The target is a PLAT/LH2 domain-containing protein from an unclassified Polyangium.

Target sequence: MARDYLISARTCSVEDADNDDSYIYLTINGSTGRLNNHHLHSPSRDDFETGATDVYRINAPNLGTIRNMIVRISGNDGWCFEWIKVTDVATGANWRVTYNAFIDGDSEWPPIVYCPLEGRHEGVCSAQ

Starting nanobody, numbered sequentially along the chain: QVQLVESGGGLVQPGGSLRLSCAASRSVSDFFFSGWYRQAPGKERESVASHFIGGSTIYADSVKGRFTISRDNAKNTVYLQMNSLKPEDTAVYYCTTFAIGGADFSWGQGTQVTVSS

Folding the sequences together gives this model.
Amino acid sequence: MARDYLISARTCSVEDADNDDSYIYLTINGSTGRLNNHHLHSPSRDDFETGATDVYRINAPNLGTIRNMIVRISGNDGWCFEWIKVTDVATGANWRVTYNAFIDGDSEWPPIVYCPLEGRHEGVCSAQ
Amino acid sequence: QVQLVESGGGLVQPGGSLRLSCAASRSVSDFFFSGWYRQAPGKERESVASHFIGGSTIYADSVKGRFTISRDNAKNTVYLQMNSLKPEDTAVYYCTTFAIGGADFSWGQGTQVTVSS
């Protein structure tokens, strides 16, 4: 039932793209399961450096086909990301969402980026 | 992008051994993930062995105790040691990697393993 997924995320190469002081959370809604509000963090590495790609291993229920992803930021720092990709380790299947813009922290309005896929393997995100 | 070349396949009798090699165009010490997959005719591709950064490994139930994934950082090579081979292990074997700093998965042409008397 549980599966390993690789999540990779590309931080933009523009000035101030990196995220030092906020938490990034990812929700993945699949046809058969859900990863809810997962904290993207590596205890042994500096996450989300400008122009870098970070990779995370997660264990989750079988998500099936990915329907959408939701990105949330918490804290006072922004983050610019180009794309996030989810790869099912068991099959090598993957899904990629693209934003190429900032997600900004705001204590009055929690910033959320919605990334529909709707059965496709590529999608484009938008701010909410 | 990391370039990967698989080798070491061939024809072998049941009970025999083979070692597959996956030569990488960049240092394997940078790999977050290395994996061996196989695909038999008419079947979907399946994971055989996975090696994650930090040293943890995962094997398909059908190969546990018989196959071992390993790395040689000096040679930029990932290996699959396959022992006690069975006809059911017949397939094209592919390697793939994720590097720290972000290569996508890529699949080479693979290397054929045939276990037959």
């Amino acid at each position: 039932m549980a599966r390993d997924y690789l999540i990779s995320a590309r931080t933009c190469s523009v000035e101030d793209a990196d995220n030092d002081d906020s938490y990034i959370y990812l929700t993945i809604n699949g046809s058969t399961g859900r990863l809810n509000n997962h904290h993207l963090h590596s205890p042994s590495r500096d996450d989300f450096e400008t122009g870098a790609t970070d990779v995370y291993r997660i264990n989750a229920p079988n998500l099936g086909t990915i329907r959408n992803m939701i990105v949330r930021i918490s804290g006072n720092d922004g983050w610019c990301f180009e794309w996030i990709k989810v790869t099912d380790v068991a099959t090598g299947a993957n899904w990629r969402v693209t934003y190429n813009a900032f997600i900004d922290g705001d204590s009055e309005w929690p910033p959320i980026v919605y990334c529909p896929l709707e059965g496709r393997h590529e999608g484009v995100c938008s701010a909410q | 992008q990391v370039q990967l070349v698989e080798s070491g396949g061939g024809l072998v009798q049941p009970g025999g051994s083979l070692r597959l090699s996956c030569a990488a165009s960049r240092s394997v010490s940078d790999f977050f993930f290395s994996g061996w997959y196989r695909q038999a005719p008419g079947k979907e591709r399946e994971s055989v062995a996975s090696h994650f950064i930090g040293g943890s490994t995962i094997y398909a139930d059908s190969v546990k105790g018989r196959f071992t994934i390993s790395r040689d950082n000096a040679k930029n090579t990932v290996y699959l040691q396959m022992n006690s081979l069975k006809p059911e292990d017949t397939a094209v074997y592919y390697c793939t990697t994720f590097a720290i700093g972000g290569a996508d998965f890529s699949w080479g042409q693979g290397t054929q393993v045939t276990v037959s008397s």

All structures and binding outcomes here are computational estimates, and none has been measured.

## Trial 1: F33R

Is the interaction with the target likely to be reinforced by F33R?

Prediction: No, likely undermined. The binder's F33, in CDR1, rests against the target's L6 and V89. With arginine there, no reliable binding pose emerges, probably because a charged group is poorly suited to two hydrophobic neighbors. The starting design remains the baseline.

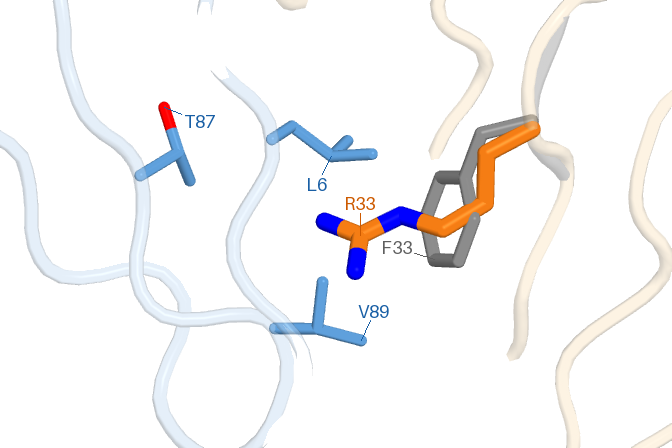
F33R overlaid on the baseline pose near target L6, T87 and V89, with the old side chain gray, the new one orange and target residues blue. Dashes in these pictures mark polar contacts in a single prediction; the text goes by what most predictions agree on, which may be fewer bonds.

## Trial 2: F33W

Is F33W positive, negative or null for affinity?

Prediction: Negative, most likely. Tryptophan keeps the aromatic character of F33, yet the complex can no longer be modelled with confidence. Its larger double ring may not fit beside the target's L6 and V89.

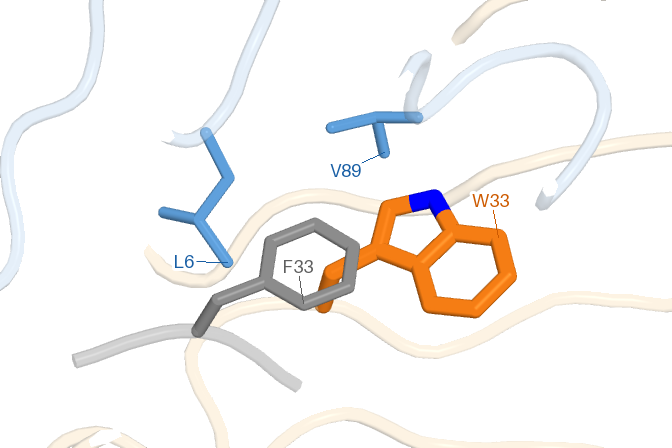
F33W beside target L6 and V89.

## Trial 3: F33E + I100L

Does F33E + I100L compromise recognition of the target?

Prediction: Yes, recognition is compromised, and the binder's placement becomes uncertain. Glutamate puts a charge where F33 meets the target's L6 and V89, while I100, in CDR3, only grazes target R45 before the change. The glutamate is the likelier culprit, but the two changes are not separated.

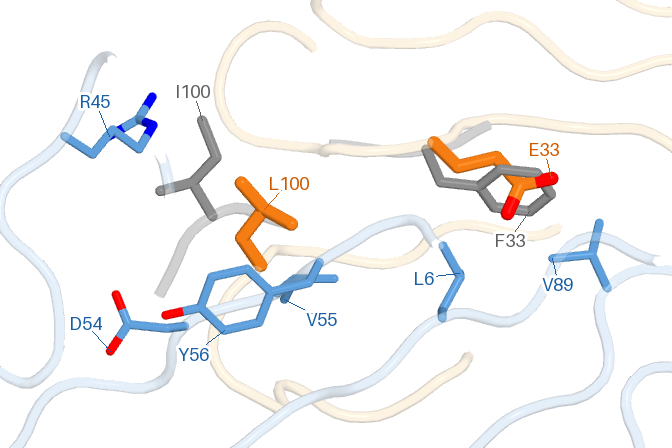
F33E + I100L overlaid on the baseline pose, with target L6, R45, D54, V55, Y56 and V89.

## Trial 4: G101Y

Is G101Y likely to strengthen the interaction?

Prediction: No, it is likely left about as is. This CDR3 position only brushes the target's T53, whether it holds glycine or tyrosine, so the added ring finds little to do. The binder's A103 gains a backbone hydrogen bond to target K85 without a clear benefit, and the change is not kept.

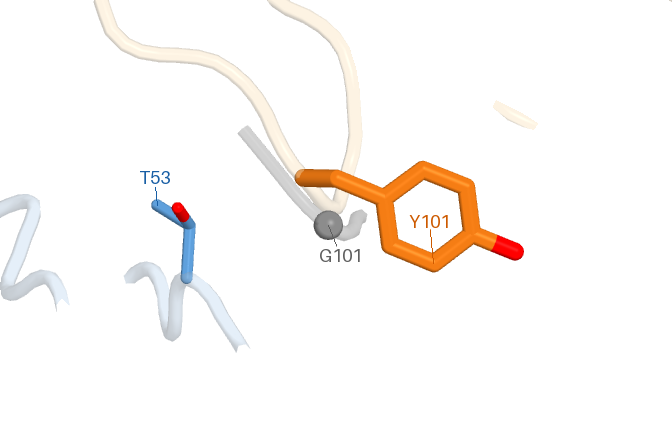
G101Y near target T53.

## Trial 5: F33P

How does F33P rate for affinity: positive, negative or null?

Prediction: Negative, most likely. The model finds no dependable pose. Proline is nonpolar, but it is short and restricts the backbone, so it may fail to reach the target's L6 and V89 as F33 does, or may distort CDR1.

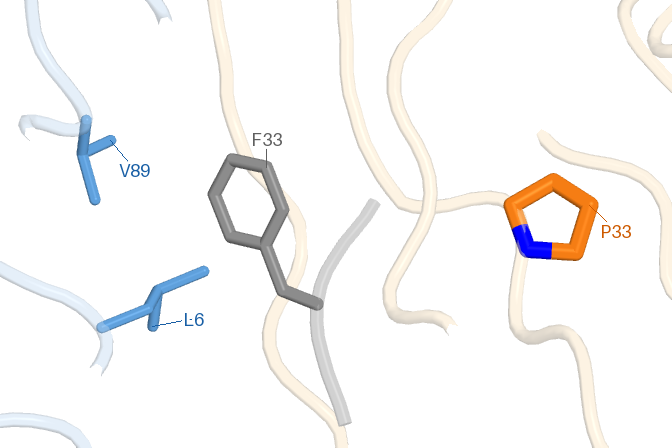
F33P overlaid on the baseline pose beside target L6 and V89.

## Trial 6: G102K

Does G102K impair recognition of the target?

Prediction: No, recognition improves greatly, and G102K enters the baseline. The CDR3 glycine hardly meets the target's T53, and the lysine has no lasting target contact at all. Elsewhere, the binder's F32 loses its packing on target Y56, and A103 gains a backbone hydrogen bond to target K85.

That bond also appears with G101Y, so the contacts alone don't explain the gain. Replacing a flexible glycine may help settle the loop.

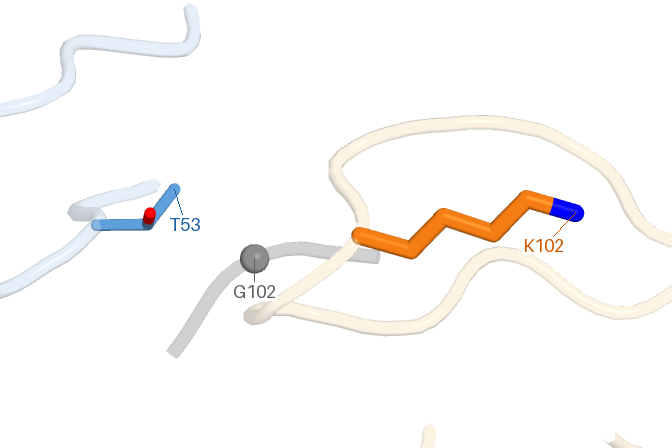
G102K near target T53.

## Trial 7: F52Q

Is the interaction likely to be reinforced by F52Q?

Prediction: No, likely badly undermined. In the baseline, F52 of CDR2 lies against the target's R57, and with glutamine no convincing pose is found. An aromatic face suits arginine's flat, charged end, and a flexible polar side chain probably cannot offer the same support.

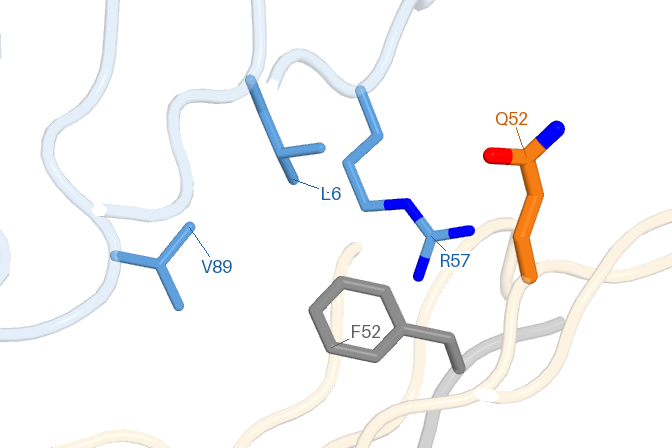
F52Q with target L6, R57 and V89.

## Trial 8: F98L

Is F98L positive, negative or null for affinity?

Prediction: Negative, most likely. F98, in CDR3, spans the target's L6, V55 and T87, whereas leucine reaches only V55. The binder's F52 and F105 pick up L6 and F32 regains target Y56, though F105 loses target G92. This reshuffling apparently fails to replace one ring that bridges several strands.

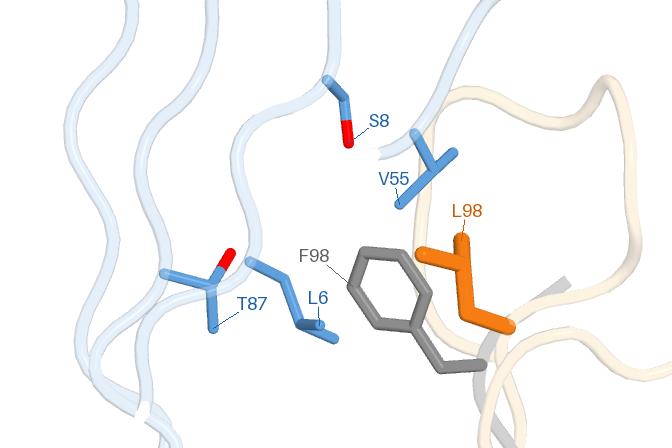
F98L with target L6, S8, V55 and T87.

## Trial 9: A103E

Does A103E compromise recognition of the target?

Prediction: Yes, severely. A103, in CDR3, sits against the target's W83 while its backbone hydrogen-bonds to target K85. Glutamate might seem a good partner for that lysine, but the variant has no trustworthy pose. A longer, charged side chain may be hard to accommodate so close to the tryptophan.

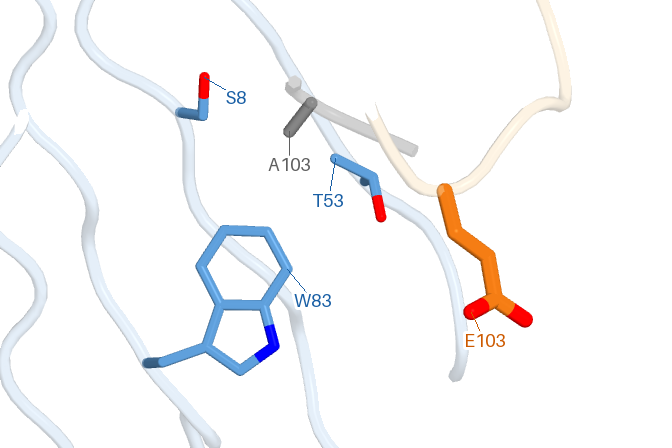
A103E overlaid on the baseline pose, with target S8, T53 and W83.

## Trial 10: S56D

Is S56D likely to reinforce the interaction?

Prediction: Yes, likely reinforced. The binder's S56, in CDR2, hydrogen-bonds to the target's R57, and aspartate turns that contact into a salt bridge. The gain plausibly comes from adding a complementary charge where a short polar side chain already reaches the arginine. S56D joins G102K in the baseline.

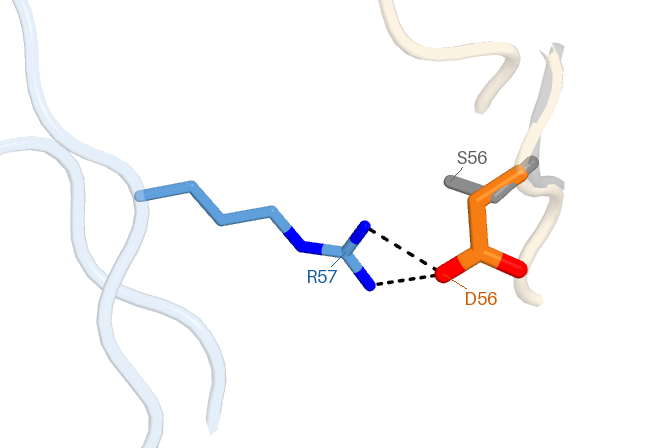
S56D beside target R57.

## Trial 11: A103P

For affinity, is A103P positive, negative or null?

Prediction: Strongly negative, most likely. Proline keeps alanine's contact with the target's W83 and the backbone bond to K85, and also touches target S8 and T53. The binder's F33 gains target V89, while F52 takes over target D4 from I58.

These contacts don't account for the loss. Proline's ring may strain CDR3 or crowd a spot that fits only a small residue.

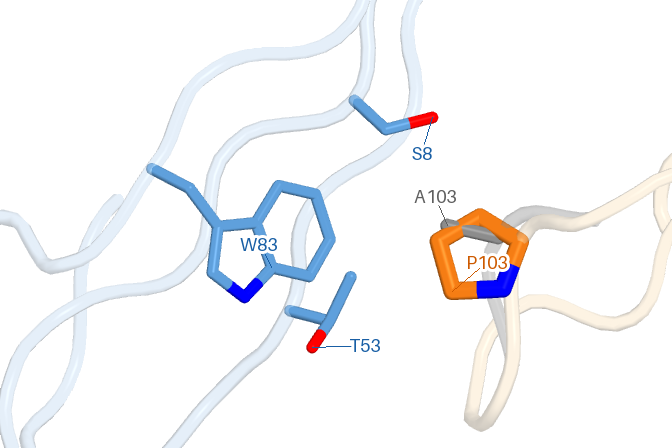
A103P with target S8, T53 and W83.

## Trial 12: F33L + I58T

Does F33L + I58T harm recognition of the target?

Prediction: No, recognition improves, and both changes enter the baseline. In CDR1, F33 rests on the target's L6 at this stage, while leucine rests on V89. In CDR2, I58 packs against target D4, whereas threonine only skims D4 and R57, and the binder's F52 gains contact with D4.

Leucine preserves a medium-sized hydrophobic side chain, and threonine may be more comfortable beside charged residues. Neither is tested alone, so the credit belongs to the pair.

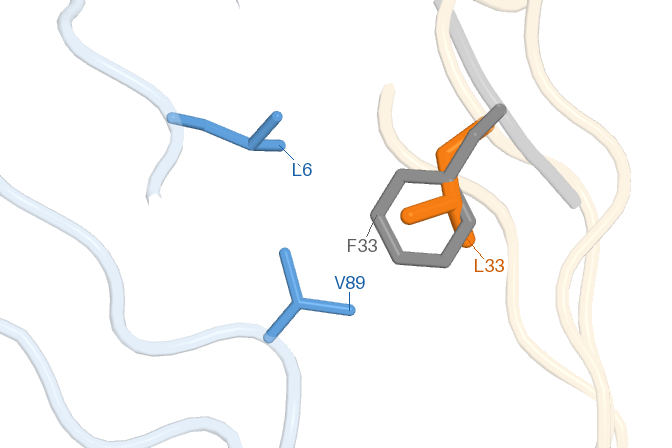
F33L beside target L6 and V89.

## Trial 13: S50W

Is the interaction likely to be strengthened by S50W?

Prediction: No, likely much weakened. S50, in CDR2, makes only glancing contact with the target's V89, and tryptophan packs against it. That added hydrophobic contact doesn't explain the decline. One possibility is crowding, since the binder's L33 and Y37 already engage this valine.

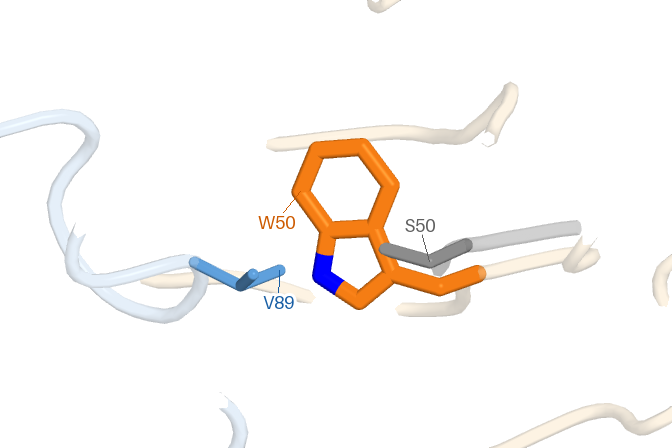
S50W beside target V89.

## Trial 14: F32L + D104G

Is F32L + D104G positive, negative or null for affinity?

Prediction: Very negative, most likely, with no well-defined pose. F32, in CDR1, covers the target's L6, V55, Y56 and R57, and D104, in CDR3, forms a salt bridge with target K85. The pair shrinks a broad packing surface and removes a charge. Either could be costly, and this trial cannot divide the blame.

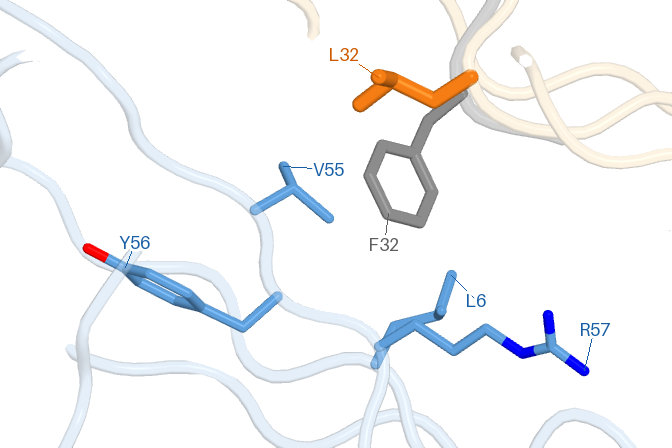
F32L overlaid on the baseline pose, with target L6, V55, Y56 and R57.

## Trial 15: T58R + F98L

Does T58R + F98L compromise recognition of the target?

Prediction: Yes, heavily. Where threonine makes only light contact, the new arginine forms a salt bridge with the target's D4 but also brings its positive charge near target R57. Leucine at 98 again keeps V55 and gives up L6 and T87. The binder's I100 loses target V55, and F105 trades target G92 for L6.

F98L is already unfavorable alone on an earlier baseline. Charge repulsion may add to that, though T58R is not isolated.

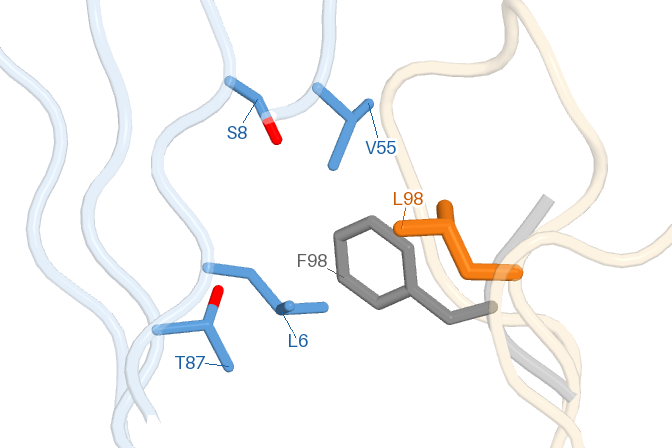
F98L with target L6, S8, V55 and T87.

## Trial 16: D104Y

Is D104Y likely to reinforce the interaction?

Prediction: No, it is likely undermined by a wide margin. The salt bridge between the binder's D104 and the target's K85 disappears, and tyrosine scarcely reaches the lysine. A large neutral ring seems a poor substitute for a well-placed negative charge.

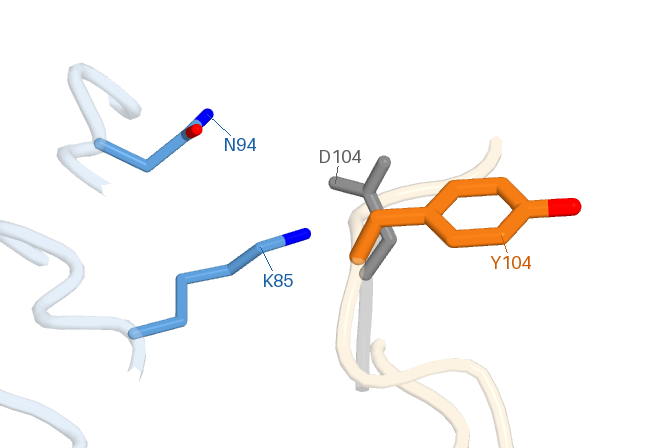
D104Y with target K85 and N94.

## Trial 17: D104L

How does D104L rate for affinity: positive, negative or null?

Prediction: Strongly negative, most likely. Leucine is similar to aspartate in shape but cannot pair with the target's K85, and the binding pose becomes unreliable. Together with the tyrosine result, this points to charge as the feature that matters at 104.

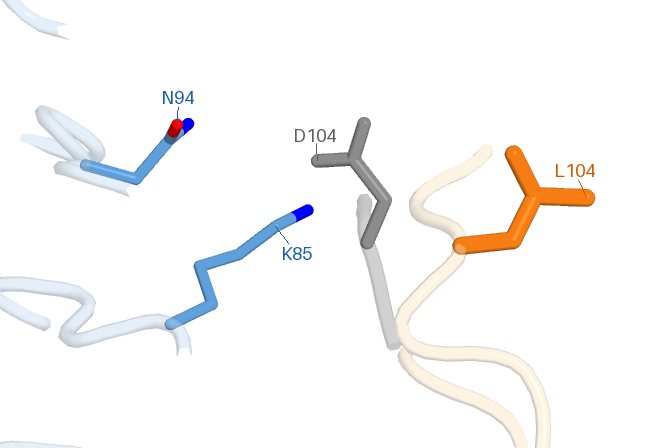
D104L overlaid on the baseline pose, with target K85 and N94.

## Trial 18: F52L

Does F52L impair recognition of the target?

Prediction: Yes, recognition suffers greatly. F52 lies against the target's D4 and R57, and leucine retains only R57. The binder's F32 also loses target Y56, and L33 loses V89. Since glutamine fares badly here too, the position appears to need the broad, flat ring, which may also support neighboring CDR1.

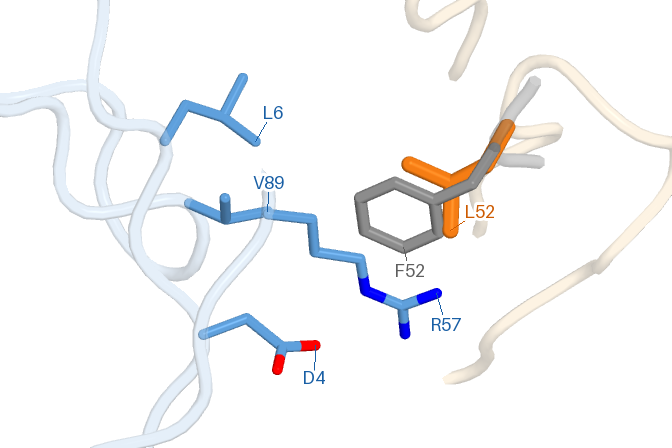
F52L with target D4, L6, R57 and V89.

## The resulting design

The best design overall is the baseline reached in trial 12, carrying F33L + S56D + I58T + G102K. It is predicted to bind far better than the starting nanobody, and its interface is modelled with confidence.

Final sequence: QVQLVESGGGLVQPGGSLRLSCAASRSVSDFFLSGWYRQAPGKERESVASHFIGGDTTYADSVKGRFTISRDNAKNTVYLQMNSLKPEDTAVYYCTTFAIGKADFSWGQGTQVTVSS

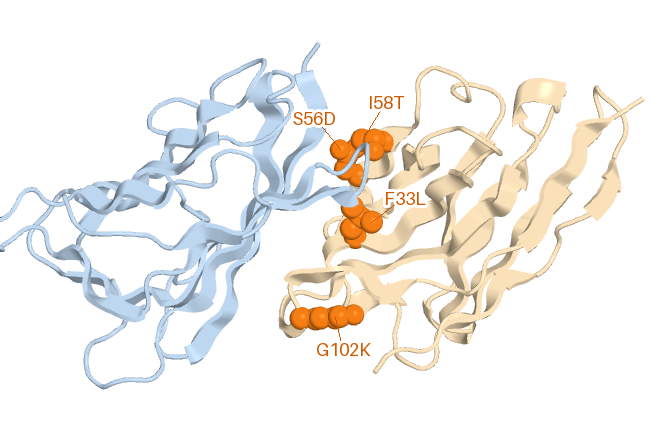
The final complex, with the target pale blue, the binder pale orange and side chains that differ from the start shown as orange spheres.

## What this target wants

The predictions favor aromatic rings across the target's strands: binder F98 on L6, V55 and T87, and binder F52 on D4 and R57. Binder F32 covers L6 and V55 through R57, although it is never changed alone. The binder's I100 and F105 add packing, and its framework residues Y37 and S47 hydrogen-bond to the target backbone at V89 and A90. Those framework contacts go untested.

The models also favor acidic partners for two basic target residues, with binder D56 facing R57 and binder D104 facing K85. Position 33 does best with a medium-sized hydrophobic side chain, and leucine works there alongside threonine at 58. At 103, a small alanine against target W83 is preferred. Lysine at 102 is strongly favored over glycine, despite making no stable contact.

The changes to avoid, on these predictions, are charge, tryptophan or proline at 33, tryptophan at 50, loss of the rings at 52 and 98, glutamate or proline at 103, and loss of the acid at 104. Extra contacts are no guarantee, since A103P and S50W both add some and are expected to bind much less well.